Substitutions in a minibinder against a Lachnospiraceae N-acetyltransferase

A tryptophan stood out at the binding site, set in a helix with a methionine and lysines close by. Aromatic and polar loop residues and a patch of strands made up most of the remaining surface. The target was a RimJ/RimL family protein N-acetyltransferase from Lachnospiraceae, and the binder was a helical miniprotein of 76 residues. None of the structures or outcomes described here was tested in an experiment; all are model predictions.

Target sequence: MNHNFVAENDKIRIKPMTDEESEQYRLLRNRKDNAPFFFTSITITKEMQRKWFEKYLCDDSQLMFSIYEKATDAFIGGVSIYGVNTKKGEAEVGRIIIDKEIASGKYYGAQSIELVSEVAKNELGLKSLYASIYSSNIPSLKAFRDAGYKDEEIKDNITKVRIEL

Starting binder: SFVLSDAELSFYERIVQAQLAILENSGDKSEKFKAMRVLQRVLRILQRGQRESGEPNPRLDELIQRTAEILVDFSN

Modelled complex:
């Protein structure tokens, strides 16, 4: 959706993803080292991303965020809140990509999850957030657990984690 | 040579539609992840058929594009 939510800590900030930043996100997603499990075999074209972004802007159940490193003012990736259910007061967190060339060893994944969790609580009034993660994706599981998410279910090599807000 | 017949294209079109129905209608994340894996495998097969064909095939090209768009729309 078109939104205006922002959040930051001392190292990173998140802001609404723009059309230009959606192109930068596409480039990161096309790199094999940033998308190990789902779409490394698919090259996402500019036209595919543009069509997706147009639909995204009209969909009030999805929020995309660009992530910036404050010290360098560099775009370093993206994260999403999606499947927003206002009746149940919950949503999913995912679509996390962090540029490993810039951000390796800096723990920006967990910090980004913390910041979007703050937005969900303070701006969206949500009661909980969840994520579904391949059980083999140890870095992603660690990032969510470090952000305070707890294991809820393991089924078919997928770990579902949740945080109460 | 790996060339996809019209019958094979019809078979893959039905698979793609079945997986799309799961993605649109299932409340089970595990079923959705399985559907996404099936679509990724179908896309690889179709792309191989496109590369090894000596000629343009608009039906194959359209199925590739549609399958890729579904994968983008439902990715986590």
């Amino acid at each position: 959706m078109n939104h205006n939510f922002v959040a930051e800590n001392d190292k990173i900030r998140i802001k609404p993803m723009t059309d230009e930043e959606s192109e930068q996100y596409r480039l990161l997603r096309n790199r094999k080292d940033n998308a190990p499990f789902f779409f490394t075999s698919i090259t996402i074209t500019k036209e595919m991303q543009r069509k997706w972004f147009e639909k995204y802007l009209c969909d009030d159940s999805q929020l995309m965020f660009s992530i910036y490193e404050k010290a360098t003012d560099a775009f370093i990736g993206g994260v999403s809140i999606y499947g927003v259910n206002t009746k149940k007061g919950e949503a999913e967190v995912g679509r996390i990509i962090i540029d490993k060339e810039i951000a390796s060893g800096k723990y920006y994944g967990a910090q980004s999850i913390e910041l979007v969790s703050e937005v969900a609580k303070n701006e969206l009034g949500l009661k909980s957030l969840y994520a579904s993660i391949y059980s083999s994706n140890i870095p992603s599981l660690k990032a969510f657990r470090d952000a305070g998410y707890k294991d809820e279910e393991i089924k078919d090599n997928i770990t579902k984690v949740r945080i109460e807000l | 040579s790996f060339v996809l017949s019209d019958a094979e294209l019809s078979f893959y079109e039905r698979i793609v539609q079945a997986q799309l129905a799961i993605l649109e209608n299932s409340g089970d994340k595990s079923e959705k992840f399985k559907a996404m894996r099936v679509l990724q495998r179908v896309l690889r097969i179709l792309q191989r058929g496109q590369r090894e064909s000596g000629e343009p095939n608009p039906r194959l090209d359209e199925l590739i594009q549609r399958t890729a768009e579904i994968l983008v729309d439902f990715s986590n």

The binder's second helix ran from the target's strands, where binder K29, S30 and F33 sat, to the target loop around F38 and S41. Its third helix faced target M48, K51, W52 and K55, and its tail reached target R29, Y82 and R95. Each round altered the incumbent, the best design up to that point, and only a predicted improvement replaced it.

In round 1, when Q40D was introduced, the predicted complex was tighter. The glutamine, in the second helix, had hydrogen-bonded to the backbone of target F38. The aspartate instead lay against target T40 and hydrogen-bonded to both the backbone and side chain of target S41. A short carboxylate probably suited a loop offering an amide and a hydroxyl side by side. Q40D was carried forward.

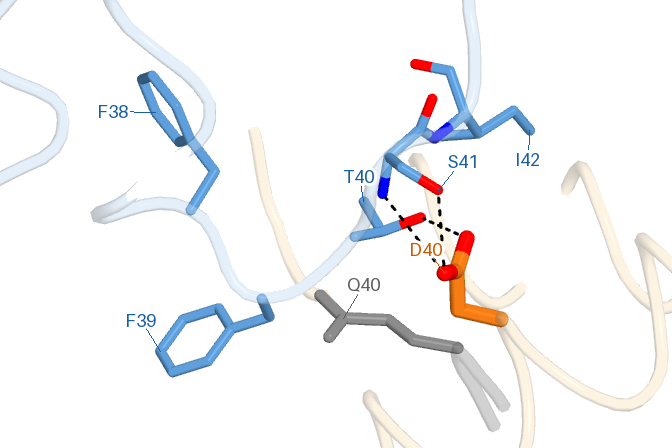
Q40D beside target F38, F39, T40, S41 and I42, with the old side chain in gray, the new one in orange and target residues in blue. Throughout, dashed lines are the polar contacts of just the one model drawn; a bond that most other predictions lack is treated as absent in the text.

Relative to the incumbent, D73L seemed in the model to disfavor complex formation. The aspartate, in the third helix, had formed a salt bridge with target K55, whereas the leucine variant could not be placed reliably on the target. The position may have needed a polar group, and D73 stayed.

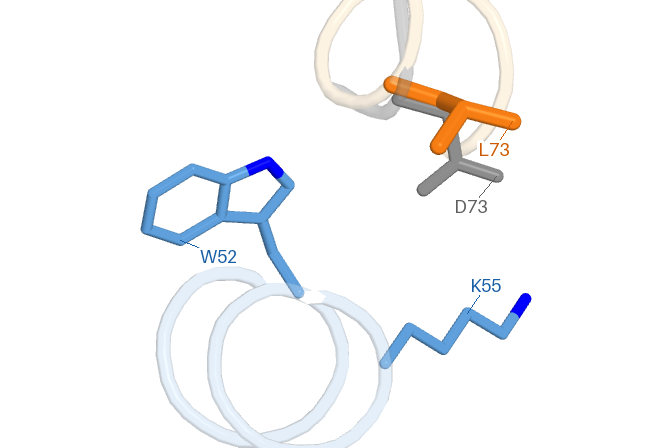
D73L with target W52 and K55.

Had the binder taken on Q47N, the expected result would have been no change in binding. Neither amide made a lasting target contact from this spot on the second helix. Binder L71 picked up packing against target F39, to no evident benefit, and the substitution was dropped.

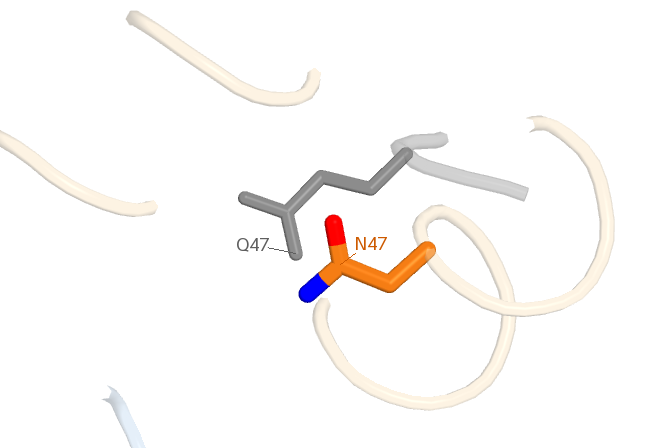
Q47N, with no target residue near enough to be drawn.

Versus the incumbent, the S30E variant of round 4 was predicted to be the weaker binder. The serine, near the start of the second helix, had rested against target D156. The glutamate variant gave no trustworthy arrangement to inspect, but a longer, negatively charged side chain beside an aspartate could have caused crowding, repulsion or both. The serine was retained.

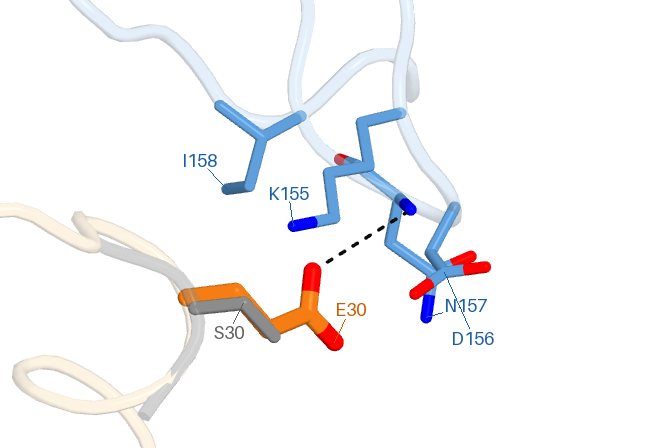
S30E with target K155, D156, N157 and I158.

In the presence of V72I, modelled binding appeared unaffected. The valine, in the third helix, had touched target I44, M48 and W52, and isoleucine kept I44 and W52. Binder Q65 and E69 made new contacts along the target helix, while the salt bridges to target K51 and K55 disappeared. Gains and losses may have cancelled, and the incumbent stood.

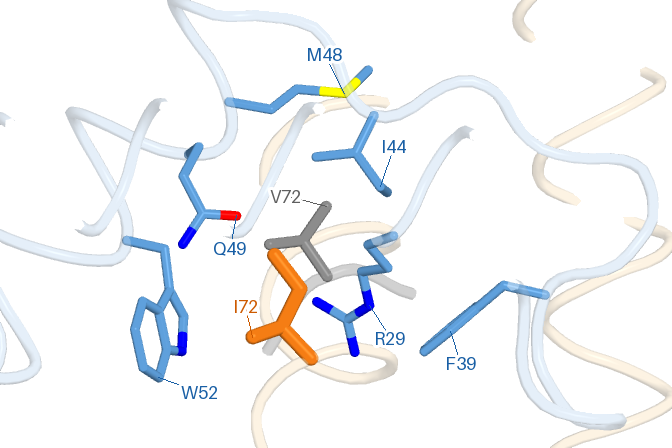
V72I among target R29, F39, I44, M48, Q49 and W52.

Round 6 made the substitution F33Q, and the predicted outcome for binding was a decline. From the second helix, the phenylalanine had nestled against target F39, Y134 and I158. With glutamine the model found no dependable binding position. A flexible amide was probably a poor replacement for a broad ring on this largely hydrophobic patch, and F33 was kept.

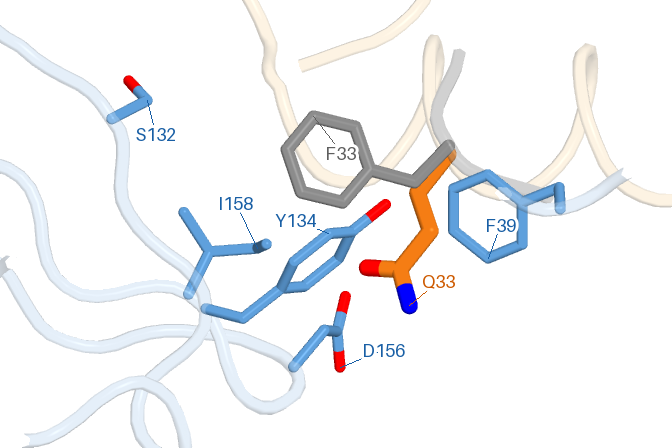
F33Q with target F39, S132, Y134, D156 and I158.

When K29H was introduced, the computed complex was about as tight as before. The lysine had formed a salt bridge with target E92 and leaned on target S132. Histidine gave up the bridge and lay against target Y130 and S132, suggesting that the charge pair was dispensable or that ring packing made up for it. K29H was not adopted.

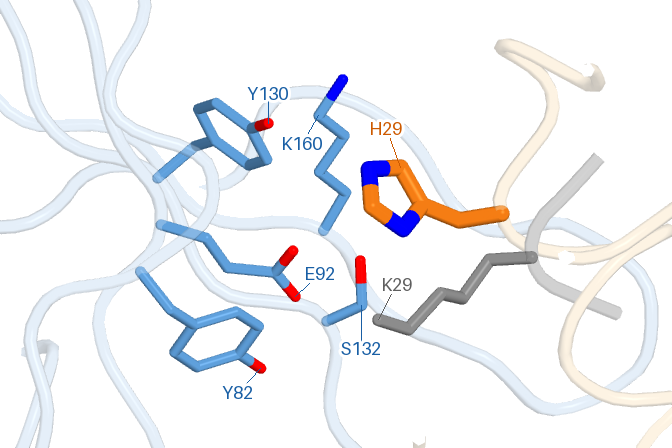
K29H with target Y82, E92, Y130, S132 and K160.

Relative to the incumbent, Q65E seemed to leave predicted complex formation unaffected. The glutamine, in the third helix, had only grazed target K51, and glutamate turned that into a salt bridge. Surface charge pairs often gain little over contact with water, which may be why this one did not help. Q65 remained.

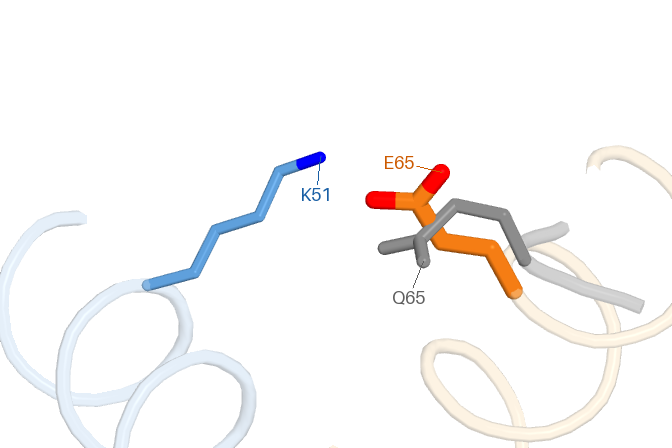
Q65E beside target K51.

Had the binder taken on R37P in round 9, the result would have been a predicted loss of binding. The arginine had made only glancing contact with target Y134, yet the proline variant could not be positioned with any certainty and was discarded. Proline lacks the backbone hydrogen that helical bonding requires, so distortion of the second helix was a likelier cause than the lost contact.

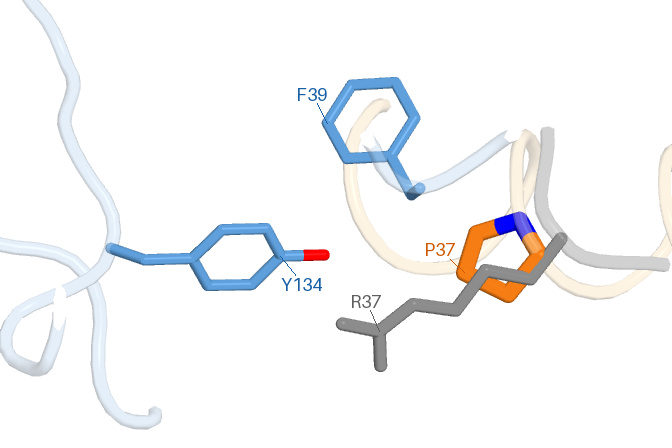
R37P with target F39 and Y134.

Versus the incumbent, the Q65D variant was probably an equally good binder in the model. The shorter acid made no persistent target contact where glutamine had brushed target K51. Elsewhere, binder K34 paired with target D156 and binder E69 with target K55, while binder S75 lost a hydrogen bond to target R29. Position 65 appeared indifferent to either acid and was left alone.

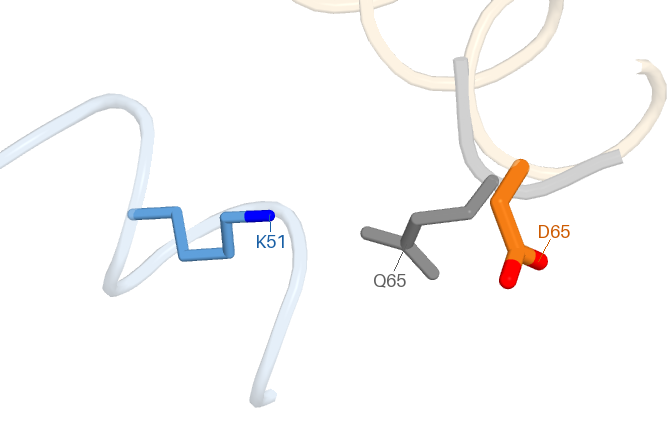
Q65D beside target K51.

In the presence of Q47N/N76P, predicted binding appeared unchanged. Binder N76, the terminal residue, had hydrogen-bonded to target R29 and Q49 and touched target W52. Proline lay against target F38 and F39 instead, still with a backbone hydrogen bond to target R95. Binder N47 just reached target S41, and binder F33, R44 and L71 gained contacts with the same loop. The new contacts apparently only offset those lost, and neither substitution was kept.

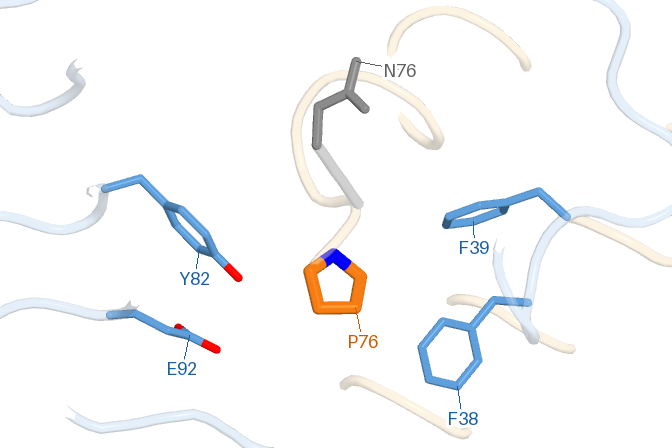
N76P with target F38, F39, Y82 and E92, the old binder overlaid on the new pose.

Round 12 brought S75Q, and the computed outcome for binding was no change. The serine, in the tail, had hydrogen-bonded to target R29 through both backbone and side chain. With glutamine the backbone bonded to target R95 instead, and binder N76 gained a hydrogen bond to target Y82. This looked like an even exchange of polar contacts, and the incumbent stood.

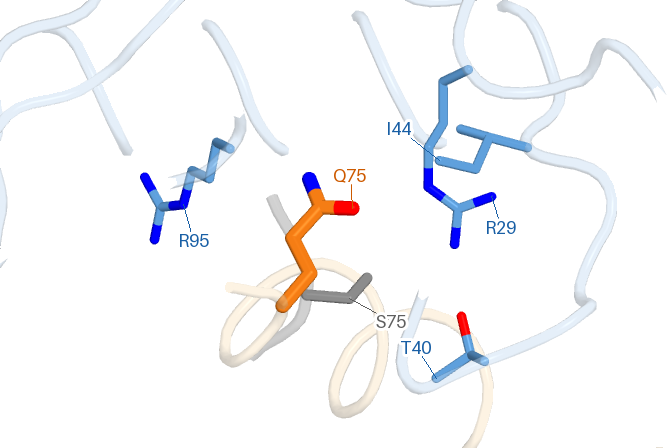
S75Q with target R29, T40, I44 and R95.

When K29A/V72L was introduced, the predicted complex was tighter. Alanine gave up the salt bridge to target E92 and only skimmed target S132 and I158. Leucine met the same target residues as valine had, I44, M48 and W52, and binder E69 gained packing against target K51. Leucine may have filled that patch better, or removing the lysine may have spared the cost of confining a long charged side chain. Neither substitution was tried alone, so the gain belonged to the pair, and both were carried forward.

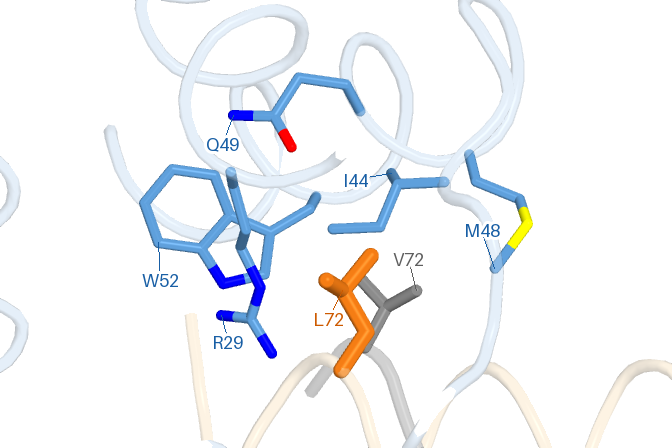
V72L among target R29, I44, M48, Q49 and W52.

Relative to the new incumbent, S30H was predicted to disfavor complex formation. Histidine still touched target D156 but lacked the hydrogen bond that serine had made to it. The salt bridge from binder D28 to target K155 also went, as did the contact of binder L71 with target T40. Taken with S30E, this suggested that the position had little room for a larger side chain, and S30 stayed.

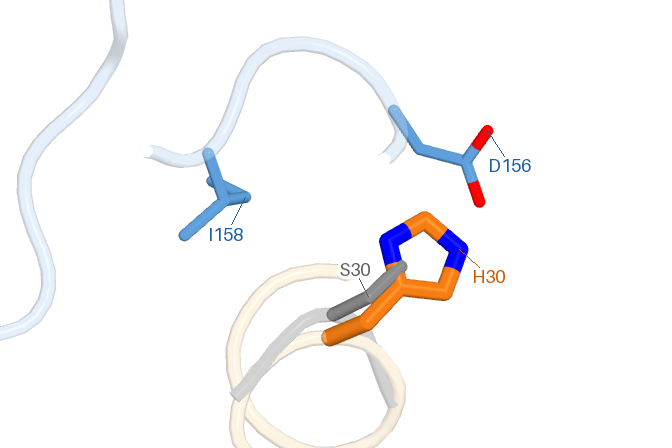
S30H with target D156 and I158.

Had the binder taken on N76P alone, no change in binding would have been expected. Proline again traded the asparagine's contacts with target R29, Q49 and W52 for packing against target F39, while holding target R95 through the backbone. Among other shifts, the salt bridge from binder E69 moved from target K51 to K55. The terminus seemed to have comparable alternative arrangements, and N76 was retained.

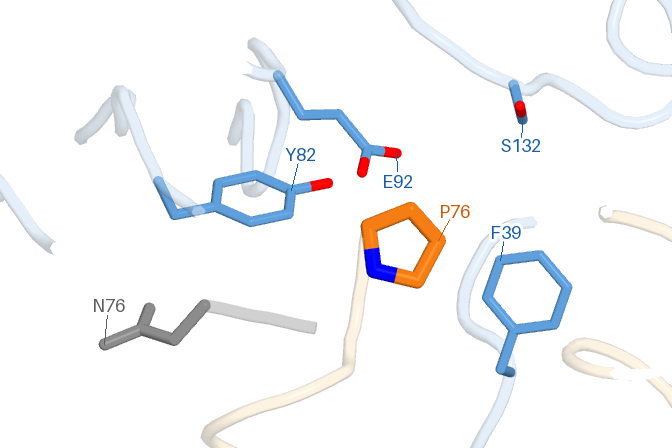
N76P with target F39, Y82, E92 and S132, the old binder overlaid on the new pose.

Versus the incumbent, the M36R/L72V variant of round 16 was modelled as the weaker binder. Arginine, in the second helix, lay against target F39 as methionine had. Valine kept target W52 but lost I44 and M48, and the binder's tail shed hydrogen bonds to target R29 and Q49 as new backbone bonds formed to target R95. Thinner packing at 72 was a plausible cause, but the new charge at 36 could not be excluded. Both were rejected.

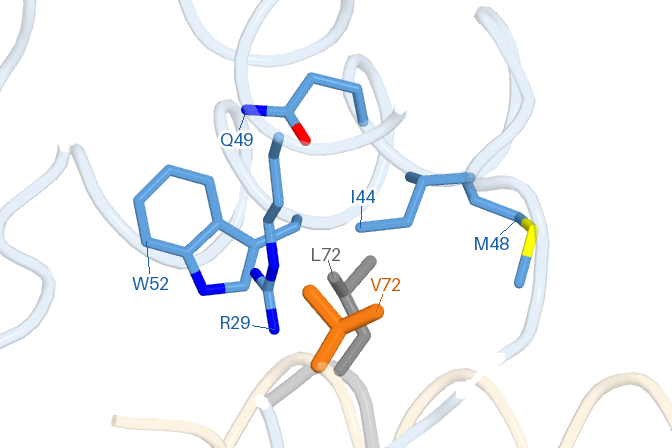
L72V among target R29, I44, M48, Q49 and W52.

In the presence of S75M, predicted binding appeared enhanced. Methionine replaced the serine's hydrogen bonds to target R29 with packing against target R29 and I42, and its backbone bonded to target R95. Binder N76 gained hydrogen bonds to target R29 and Y82, though binder F33, R44 and L71 lost contacts with the target's F39–S41 loop. Glutamine had made the same R95 bond without benefit in an earlier incumbent, so the nonpolar side chain probably made the difference. S75M was carried forward.

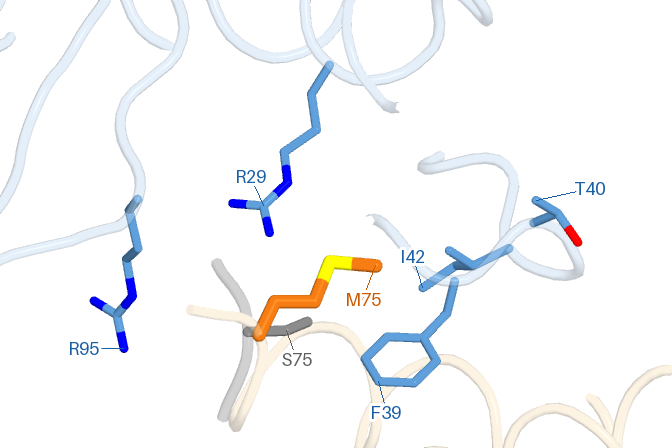
S75M with target R29, F39, T40, I42 and R95.

Round 18 made the substitution D73N, and the predicted outcome for binding was an improvement. The salt bridge to target K55 gave way to hydrogen bonds with target W52 and Q62 and a backbone bond to target R95. Asparagine is about the size of aspartate but can donate hydrogen bonds as well as accept them, which may have suited this spot; a leucine side chain could do neither. Elsewhere, binder Q47 reached target T43 and binder Q65 reached target M48. The gain came despite lost polar contacts with target D156 and K51 and a close approach of binder D28 to the like-charged target D156. D73N was kept.

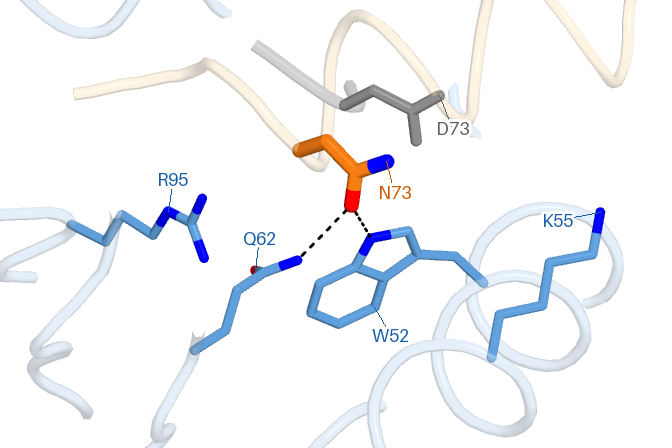
D73N with target W52, K55, Q62 and R95.

The best design overall carried K29A/Q40D/V72L/D73N/S75M. It was predicted to bind far better than the starting design, and its interface was modelled with confidence.

Final binder: SFVLSDAELSFYERIVQAQLAILENSGDASEKFKAMRVLDRVLRILQRGQRESGEPNPRLDELIQRTAEILLNFMN

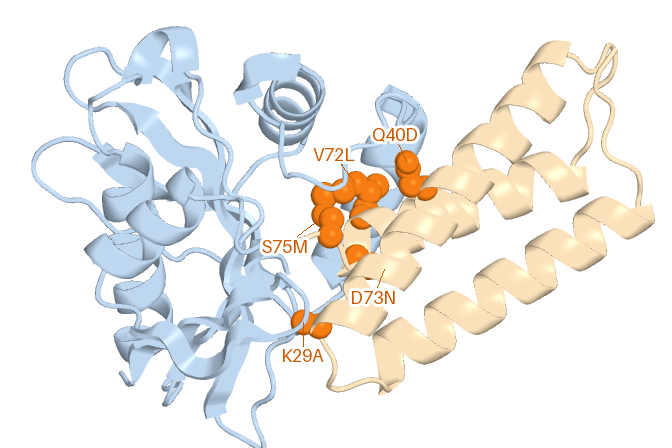
The whole final complex, with the target in pale blue, the binder in pale orange and the side chains that differ from the start as orange spheres.

Along the binder's second helix, the predictions favored a small serine at 30 beside target D156, an aromatic ring at 33 against target Y134 and I158, and an aspartate at 40 bonded to target S41. At the other end they favored a hydrophobic residue at 72 against target I44 and W52, with leucine succeeding in company with alanine at 29. They also favored a neutral amide at 73 for target W52 and Q62, and methionine at 75 along target R29, leaving the nearby backbone to hydrogen-bond to target R95.

Binder positions 47, 65 and 76 tolerated what was tried, and salt bridges were a poor guide, since adding one at 65 did not help and those at 29 and 73 were lost in improved designs. The predictions argued against larger residues at 30, glutamine in place of the ring at 33, proline within the helix at 37, leucine at 73, and arginine at 36 combined with valine at 72.